Mutations in an antibody Fv designed against bacterial tail protein X

The starting design was an antibody Fv modelled against tail protein X, a bacterial target. Changes in binding, like the structures themselves, were computed and not measured in the lab.

Target sequence: MIIIASDNDRLDYLVYKHLKSLDNFSLVLELNPHLITKTHLDAGDKVYLPDIAPNIKQESKSKTLW

Starting design: VH: QVQLQESGPGLVKPSETLSLTCTVSGGSISSIIDFWGWIRQPPGKGLEWIGSIAYFGYTEYNPSLKSRVTISVDTSKNQFSLKMNSMTAADTAVYYCARSQYTVVRYGGPRAVRPFDYWGQGTLVTVSS VL: QSALTQPPSVSGAPGQRVAISCTGSSANVGGGLGVHWYQQLPRTAPKLLIYGNSYRASGVPDRFSGSQSGTSASLVITGLQPEDEADYFCQSRDRSLNATVFGTGTKVTVL

A model of the two together, with the target as the first chain:
């Protein structure tokens, strides 16, 4: 799936928000070579996420995300 | 320049836990494209990747070691650490910490690749028996 | 997890060409995530030499070159010099395991 970033978005926050996990973060970076040099995203940046269905019966909790 | 330095005991008893720390200087550990790795090398043998961690806690582990390995990060100290349980003589090795940083190469189009570009000097860990 | 296969040793006289193979699978060397090469001089840490199959790291002479085809990669040293005597390791990611895999290592001897 394709996500359109807002200005100053963090890639790790977007990944967690949409995939409910960071377990595929290496794959996300590999799908998005145009984002490798960005600390924060610009408005309109395309973010390609793998087609992995989130586990809607369980929500992964990470107390260090923010 | 980024520099990495391993610290921890050089001698561990069989069945006990190895604990090593890598201190990063000359740069911040807090980057989403950086993966901080542990690699070991038994004397006279090849390199074995143990695992890697991103600063926000995402980890990747060697499947053959995963059951007894924990890698953690402390961003406030610019450090990451290795714990390895149930040590045996087969675990005697030089232990390296290293940075694996995503960079872009071109094979017709852009691709992200992740070499280990900075390594610590290594620390010998001997398991006494 | 299996290591990538490299010959245990290769040798050449000064000025000659040596090649080191690195053989894996479609999940690693053939997986499109790049093959990297490291030089390890005696009693030192490994040093990045080649990344992304064929890109030289900063400061690496152009007599070092890399390539990848199918499930194999190759490091070539031309104009072999005495200081090239070292161990050489290939490395790839394995997408199926979400893991890093090193090669078995090759000792280069300069005669």
């Amino acid at each position: 799936m394709i996500i359109i970033a807002s200005d100053n978005d963090r890639l790790d926050y977007l990944v967690y928000k949409h995939l409910k996990s960071l377990d595929n973060f290496s794959l996300v970076l590999e799908l998005n070579p145009h984002l490798i040099t960005k600390t924060h995203l610009d408005a309109g940046d395309k973010v390609y996420l793998p087609d992995i269905a989130p586990n809607i019966k369980q929500e992964s909790k990470s107390k260090t995300l923010w | 320049q980024v520099q990495l330095q391993e610290s921890g005991p050089g001698l561990v008893k069989p069945s006990e836990t190895l604990s090593l720390t890598c201190t990063v200087s000359g740069g911040s550990i807090s980057s989403i494209i950086d993966f901080w790795g542990w690699i070991r090398q038994p004397p006279g043998k090849g390199l074995e990747w143990i695992g890697s961690i991103a600063y926000f806690g995402y980890t990747e582990y060697n499947p053959s070691l995963k059951s007894r390995v924990t890698i953690s990060v402390d961003t406030s100290k610019n450090q990451f650490s290795l714990k390895m349980n149930s040590m045996t003589a087969a675990d005697t090795a030089v232990y390296y910490c290293a940075r694996s940083q995503y960079t872009v190469v071109r094979y017709g189009g852009p691709r992200a690749v992740r070499p280990f570009d900075y390594w610590g000097q290594g620390t010998l860990v001997t398991v006494s028996s | 997890q299996s290591a990538l296969t490299q010959p245990p040793s290769v040798s050449g006289a000064p000025g000659q060409r040596v090649a080191i193979s690195c053989t894996g699978s479609s999940a690693n060397v053939g997986g499109g995530l790049g093959v990297h090469w490291y030089q390890q001089l005696p009693r030192t840490a490994p040093k990045l030499l080649i990344y992304g199959n064929s890109y030289r790291a900063s400061g690496v002479p152009d007599r070092f070159s890399g390539s990848q085809s199918g499930t194999s990669a190759s490091l070539v040293i031309t104009g072999l010099q005495p200081e090239d005597e070292a161990d050489y390791f290939c490395q790839s990611r394995d997408r199926s395991l979400n893991a890093t895999v090193f090669g078995t290592g090759t000792k280069v001897t300069v005669l």

Numbering is sequential along each chain. The Fv sat on a largely helical surface. Heavy CDR1 and CDR2 covered target Leu11, Leu22 and Phe25, heavy CDR3 lay along target Ser26 to Ile36, and light Arg93 and Arg95 formed salt bridges with target Glu30. Each variant was compared with its parent, the best design so far.

Variant 1. Isoleucine was put in place of heavy Phe56, which packed against target Leu22 and Phe25, aspartate in place of heavy Tyr107, which had no steady contact, and leucine in place of light Asn98, which grazed target Asp23 and Ser26. The predicted interaction benefited, and this variant became the parent. Heavy Ile56 kept the hydrophobic contacts and added target Asp12, while heavy Tyr58 gained packing on target Ser26. Closer packing may have helped, though no mutation was isolated.

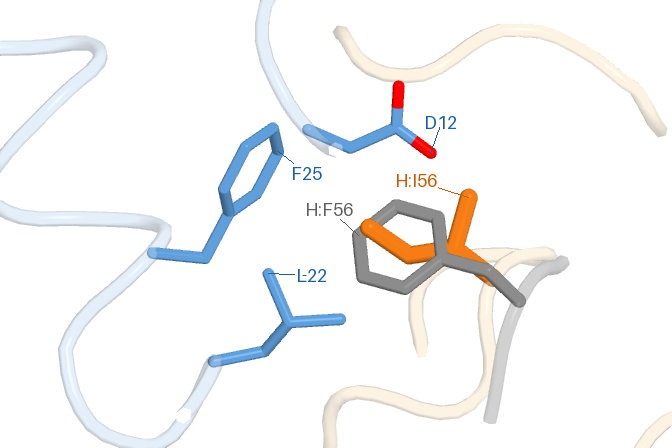
Isoleucine (orange) in place of heavy Phe56 (gray), with target Asp12, Leu22 and Phe25 (blue). Dashes in these pictures mark polar contacts in a single prediction; the text counts only contacts that most of the models share.

Variant 2. Phenylalanine returned in place of heavy Ile56, which touched target Asp12, Leu22 and Phe25. Leucine and threonine replaced heavy Ser100 and Val105, neither a steady contact. The set was a large downgrade to predicted binding, leaving no reliable pose. Phenylalanine had fitted at the start, so a disturbed heavy CDR3 was the likelier cause.

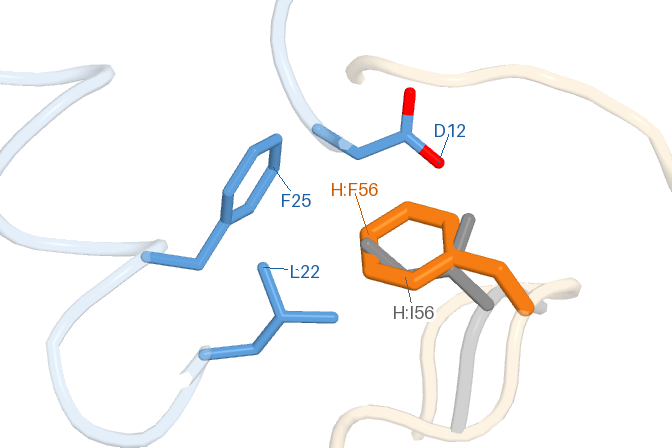
Phenylalanine in place of heavy Ile56, with target Asp12, Leu22 and Phe25.

Variant 3. Phenylalanine stood in place of heavy Tyr102, which packed on target Leu29, Glu30 and Ile36 and hydrogen-bonded to Glu30 and the Ser26 backbone. Tyrosine replaced heavy Glu60, a hydrogen-bond partner of target Ser26, and methionine replaced the peripheral light Leu98. Incorporating these sharply reduced predicted affinity. The Fv could not be placed with confidence, possibly because two polar anchors were altered together.

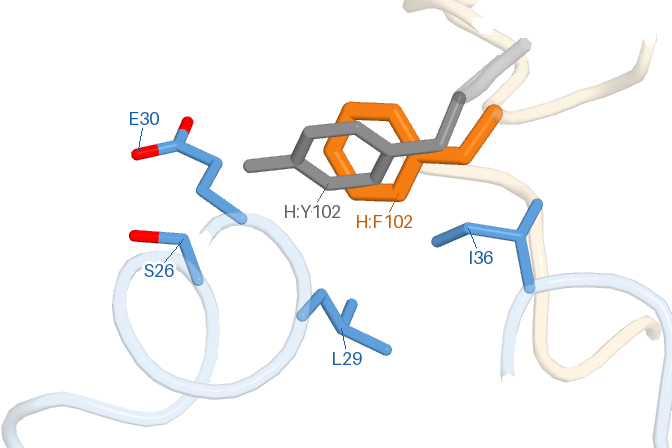
Phenylalanine in place of heavy Tyr102, overlaid on the parent's pose, with target Ser26, Leu29, Glu30 and Ile36.

Variant 4. Tyrosine was put in place of light Arg93, which bonded to target Ser26 and Glu30. Glycine replaced heavy Ile33, which rested on target Ile36, and methionine replaced light Leu98. Computed binding was judged far worse than the parent's, and the pose was uncertain. Losing both a positive charge and a hydrophobic side chain may have been responsible.

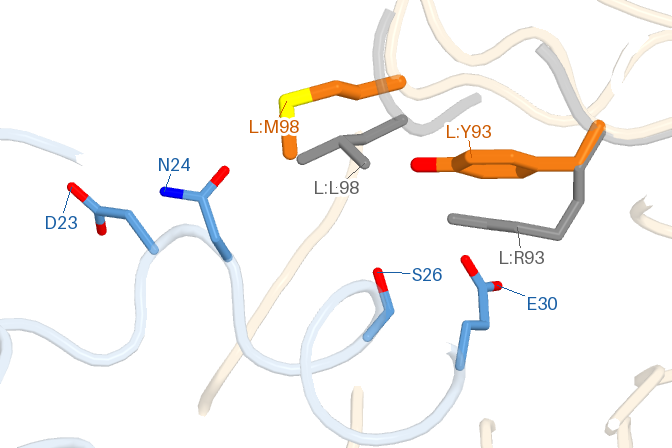
Tyrosine and methionine in place of light Arg93 and Leu98, on the parent's pose, with target Asp23, Asn24, Ser26 and Glu30.

Variant 5. Serine, valine and threonine stood in place of heavy Ile33, Tyr102 and Pro110, which together covered target Leu29, Pro33 and Ile36. These mutations were expected to lower affinity greatly. No dependable complex emerged, perhaps because smaller or more polar side chains covered this hydrophobic patch poorly.

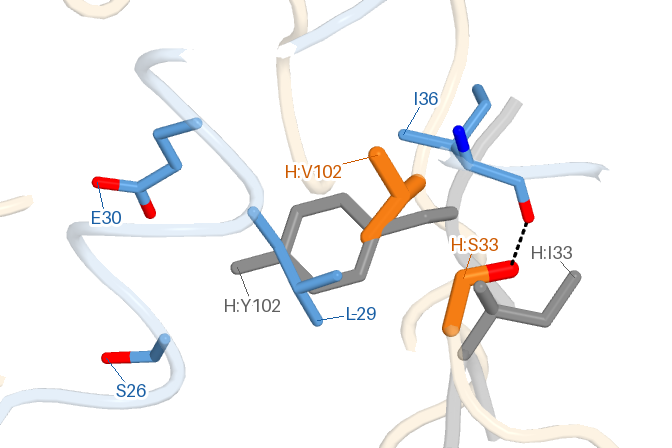
Valine and serine in place of heavy Tyr102 and Ile33, with target Ser26, Leu29, Glu30 and Ile36.

Variant 6. Leucine was put in place of heavy Tyr58, which spanned target Leu22 to Ser26 and hydrogen-bonded to the latter. Serines replaced heavy Ala112, on target Ile36, and light Leu33, near target Glu30. The effect on modelled binding was a steep reduction. Heavy Leu58 reached only target Asp23 and Phe25, and neighbouring packing was lost. A new hydrogen bond from heavy Ser112 to the target Leu29 backbone apparently did not compensate.

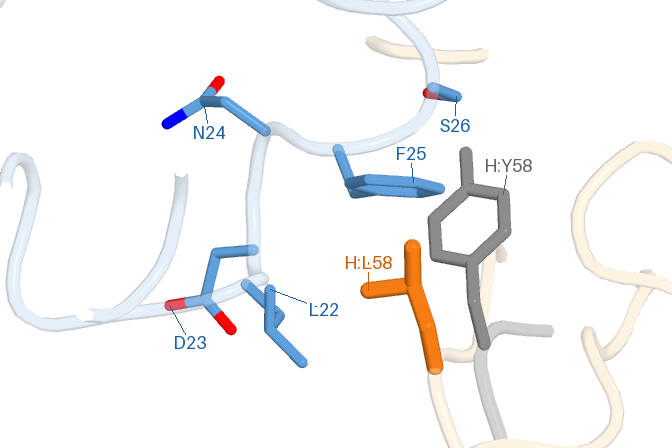
Leucine in place of heavy Tyr58, with target Leu22 through Ser26.

Variant 7. Phenylalanines stood in place of heavy Tyr58 and of heavy Ile32, which packed on target Leu11 and Phe25. Arginine replaced heavy Ile33, beside target Ile36. The predicted interaction suffered. Heavy Phe58 kept most of its packing but lacked the hydrogen bond, heavy Phe32 traded target Leu11 for Asp12 and Thr39, and heavy Tyr102 and Ala112 lost target Ile36. The retained ring may have limited the damage.

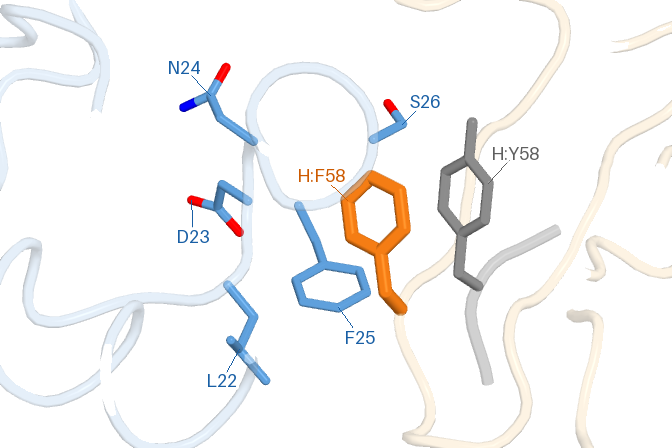
Phenylalanine in place of heavy Tyr58, with target Leu22 through Ser26.

Variant 8. Aspartate was put in place of heavy Ile32, on target Leu11 and Phe25, arginine in place of heavy Tyr55, near target Arg10, and phenylalanine in place of heavy Tyr102, bonded to target Glu30. This was a severe downgrade to predicted binding, with no trustworthy pose. Charge on a hydrophobic patch, repulsion between arginines and the missing hydroxyl were all plausible causes.

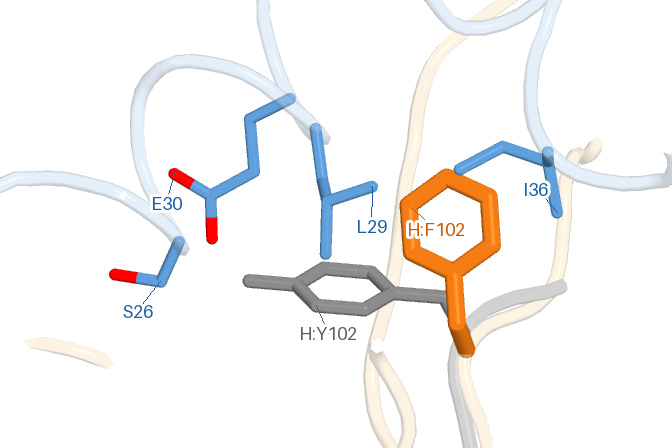
Phenylalanine in place of heavy Tyr102, on the parent's pose, with target Ser26, Leu29, Glu30 and Ile36.

Variant 9. Glycine and histidine stood in place of light Arg93 and Leu33, which respectively paired with and brushed target Glu30. Phenylalanine again replaced heavy Ile32. Incorporating them cut predicted affinity heavily and left the placement unresolved. Heavy Phe32 had permitted a pose in variant 7, which cast suspicion on the light mutations, particularly the lost charge.

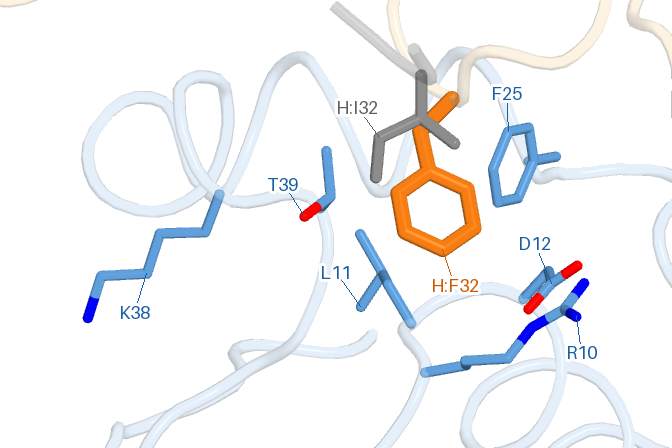
Phenylalanine in place of heavy Ile32, with target residues including Leu11, Asp12, Phe25 and Thr39.

Variant 10. Leucine, threonine and phenylalanine were put in place of heavy Ile33, Ile56 and Tyr58. The first had touched target Ile36, and the others target Leu22 and Phe25. Computed binding was judged much worse, without a settled pose. A polar threonine on hydrophobic residues may have compounded the loss of the tyrosine hydroxyl.

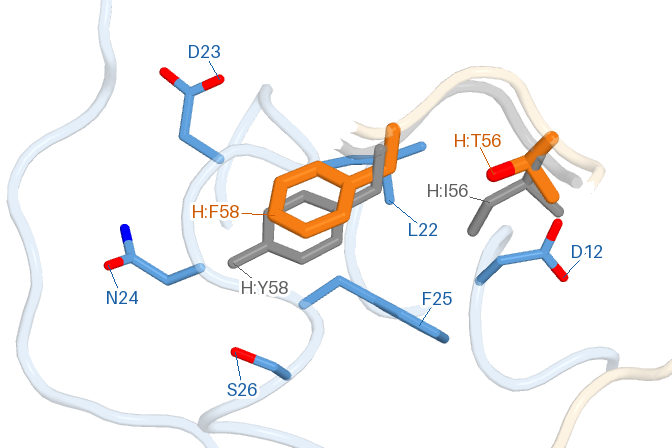
Phenylalanine and threonine in place of heavy Tyr58 and Ile56, on the parent's pose, with target Asp12 and Leu22 through Ser26.

Variant 11. Asparagine and glycine stood in place of heavy Tyr58 and Tyr102, which both bonded to target Ser26, and phenylalanine in place of heavy Tyr55, near target Arg10. Affinity was expected to fall steeply. No convincing complex formed, probably because two broad aromatic contacts disappeared at once.

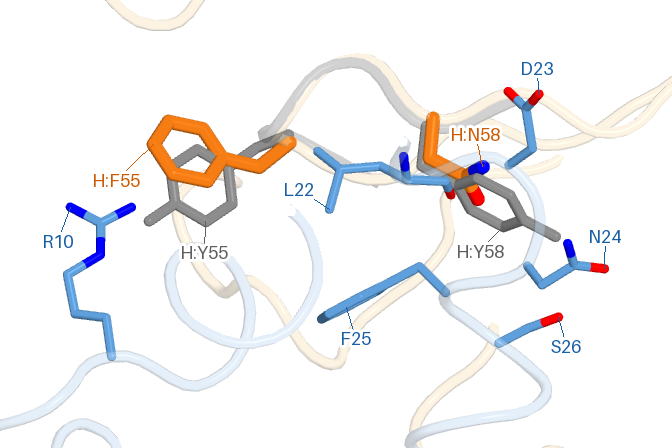
Asparagine and phenylalanine in place of heavy Tyr58 and Tyr55, on the parent's pose, with target Arg10 and Leu22 through Ser26.

Variant 12. Threonines were put in place of heavy Ile33, on target Ile36, and heavy Val105, which had no steady contact. Lysine replaced heavy Arg111, which skimmed target Pro33. Modelled binding was greatly reduced, and the pose became doubtful. These sparse contacts explained little, although heavy Thr105 had also appeared in variant 2.

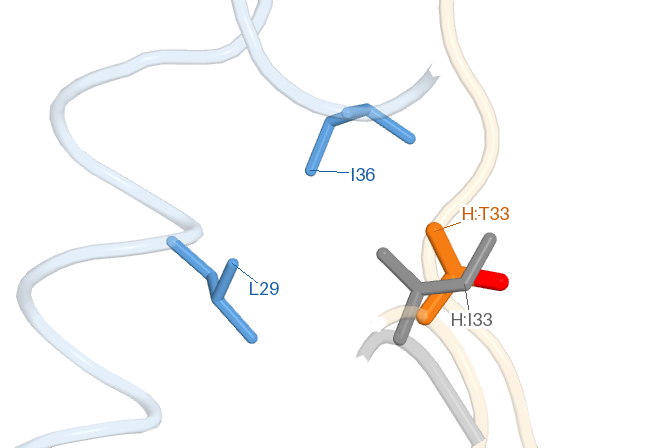
Threonine in place of heavy Ile33, on the parent's pose, with target Leu29 and Ile36.

Variant 13. Leucine stood in place of heavy Tyr58, and asparagines in place of heavy Tyr102 and light Arg93. All three had bonded to target Ser26, and the latter two to Glu30. The predicted interaction suffered badly, and no reliable placement remained. The central polar network had probably been dismantled.

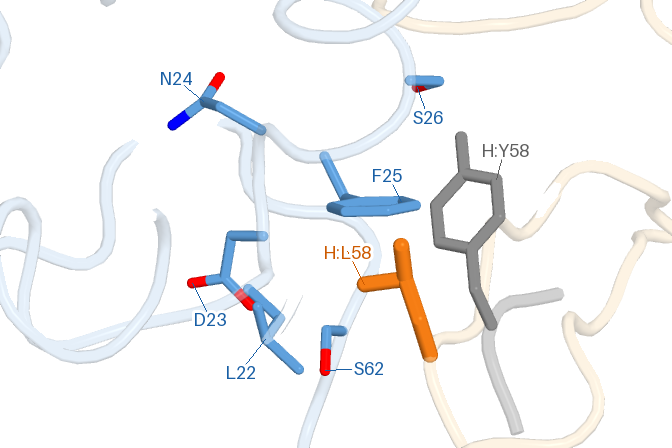
Leucine in place of heavy Tyr58, with target Leu22 through Ser26 and Ser62.

Variant 14. Phenylalanine was put in place of heavy Ile56, on target Asp12, Leu22 and Phe25. Lysine and serine replaced heavy Arg111 and Arg114, which only brushed target Pro33 and Ser26, respectively. The set was an upgrade to predicted binding and became the parent. Heavy Phe56 exchanged target Asp12 for Leu65, while heavy Ile32, heavy Ala112 and light Leu98 gained target Asp12, Pro33 and Leu27, respectively. Some packing was lost, including heavy Ile33 on target Ile36. Removing a bulky arginine may have let the Fv settle differently, but no mutation could be credited alone.

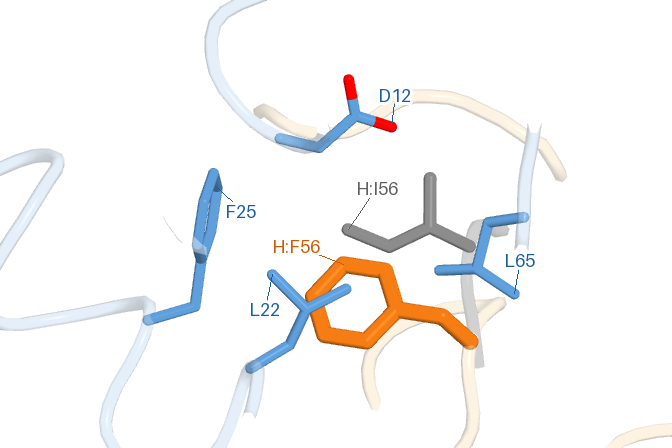
Phenylalanine in place of heavy Ile56, with target Asp12, Leu22, Phe25 and Leu65.

Variant 15. Arginine stood in place of heavy Phe56, on target Leu22, Phe25 and Leu65, and proline in place of heavy Tyr58, now hydrogen-bonded to target Asn24. Valine replaced heavy Pro110, on target Pro33. Incorporating these reduced predicted affinity markedly. Heavy Arg56 paired with target Asp12 but approached the like-charged Arg10. The pose shifted, and light Arg95 lost its salt bridge to target Glu30. One new ion pair apparently could not replace two aromatic contacts.

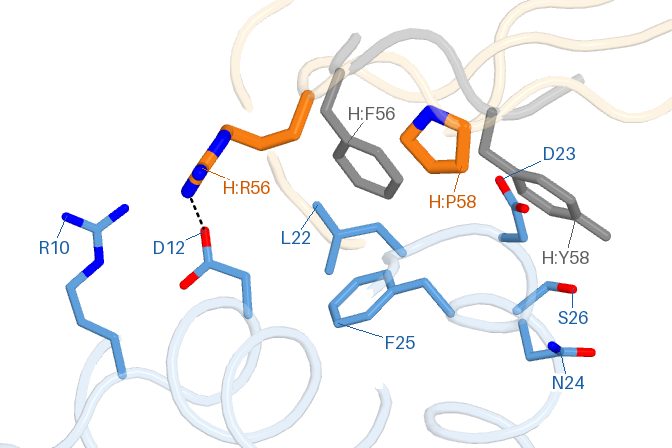
Proline and arginine in place of heavy Tyr58 and Phe56, with target Arg10, Asp12 and Leu22 through Ser26.

Variant 14 was the best design overall, with a confidently modelled interface and far better predicted binding than the start. It carried aspartate, lysine and serine in place of heavy Tyr107, Arg111 and Arg114, and leucine in place of light Asn98. Heavy position 56 had returned to phenylalanine.

Final design: VH: QVQLQESGPGLVKPSETLSLTCTVSGGSISSIIDFWGWIRQPPGKGLEWIGSIAYFGYTEYNPSLKSRVTISVDTSKNQFSLKMNSMTAADTAVYYCARSQYTVVRDGGPKAVSPFDYWGQGTLVTVSS VL: QSALTQPPSVSGAPGQRVAISCTGSSANVGGGLGVHWYQQLPRTAPKLLIYGNSYRASGVPDRFSGSQSGTSASLVITGLQPEDEADYFCQSRDRSLLATVFGTGTKVTVL

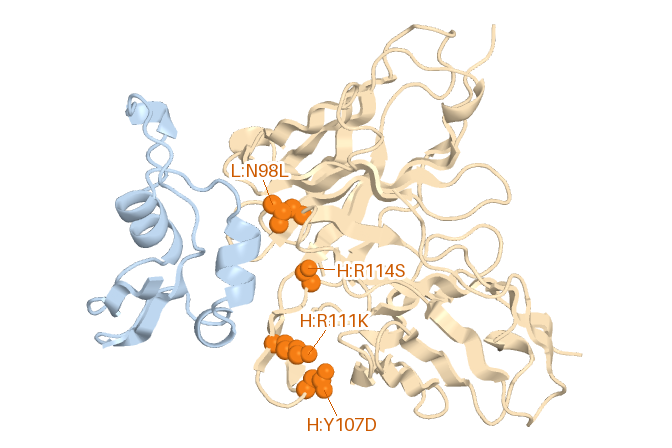
The final complex, with the target pale blue, the binder pale orange and side chains differing from the start as orange spheres.

The predictions favored a polar centre flanked by hydrophobic packing, although mutations were always tested in groups. At the centre, target Glu30 suited light Arg93 and Arg95 and the hydrogen-bonding ring of heavy Tyr102, while target Ser26 suited heavy Glu60 and light Arg93. On one flank, target Leu11, Leu22 and Phe25 favored heavy Ile32 and phenylalanine or isoleucine at heavy 56, with heavy Tyr58 on the adjoining loop. On the other, target Pro33 and Ile36 favored compact nonpolar residues at heavy 104, 110 and 112. Every variant that replaced heavy Ile32, Ile33, Tyr58, Tyr102 or light Arg93 was predicted to bind worse. The predictions therefore favored keeping these residues, avoiding charge on the hydrophobic patches or positive charge beside target Arg10, and varying peripheral positions such as heavy 107, 111 and 114 and light 98.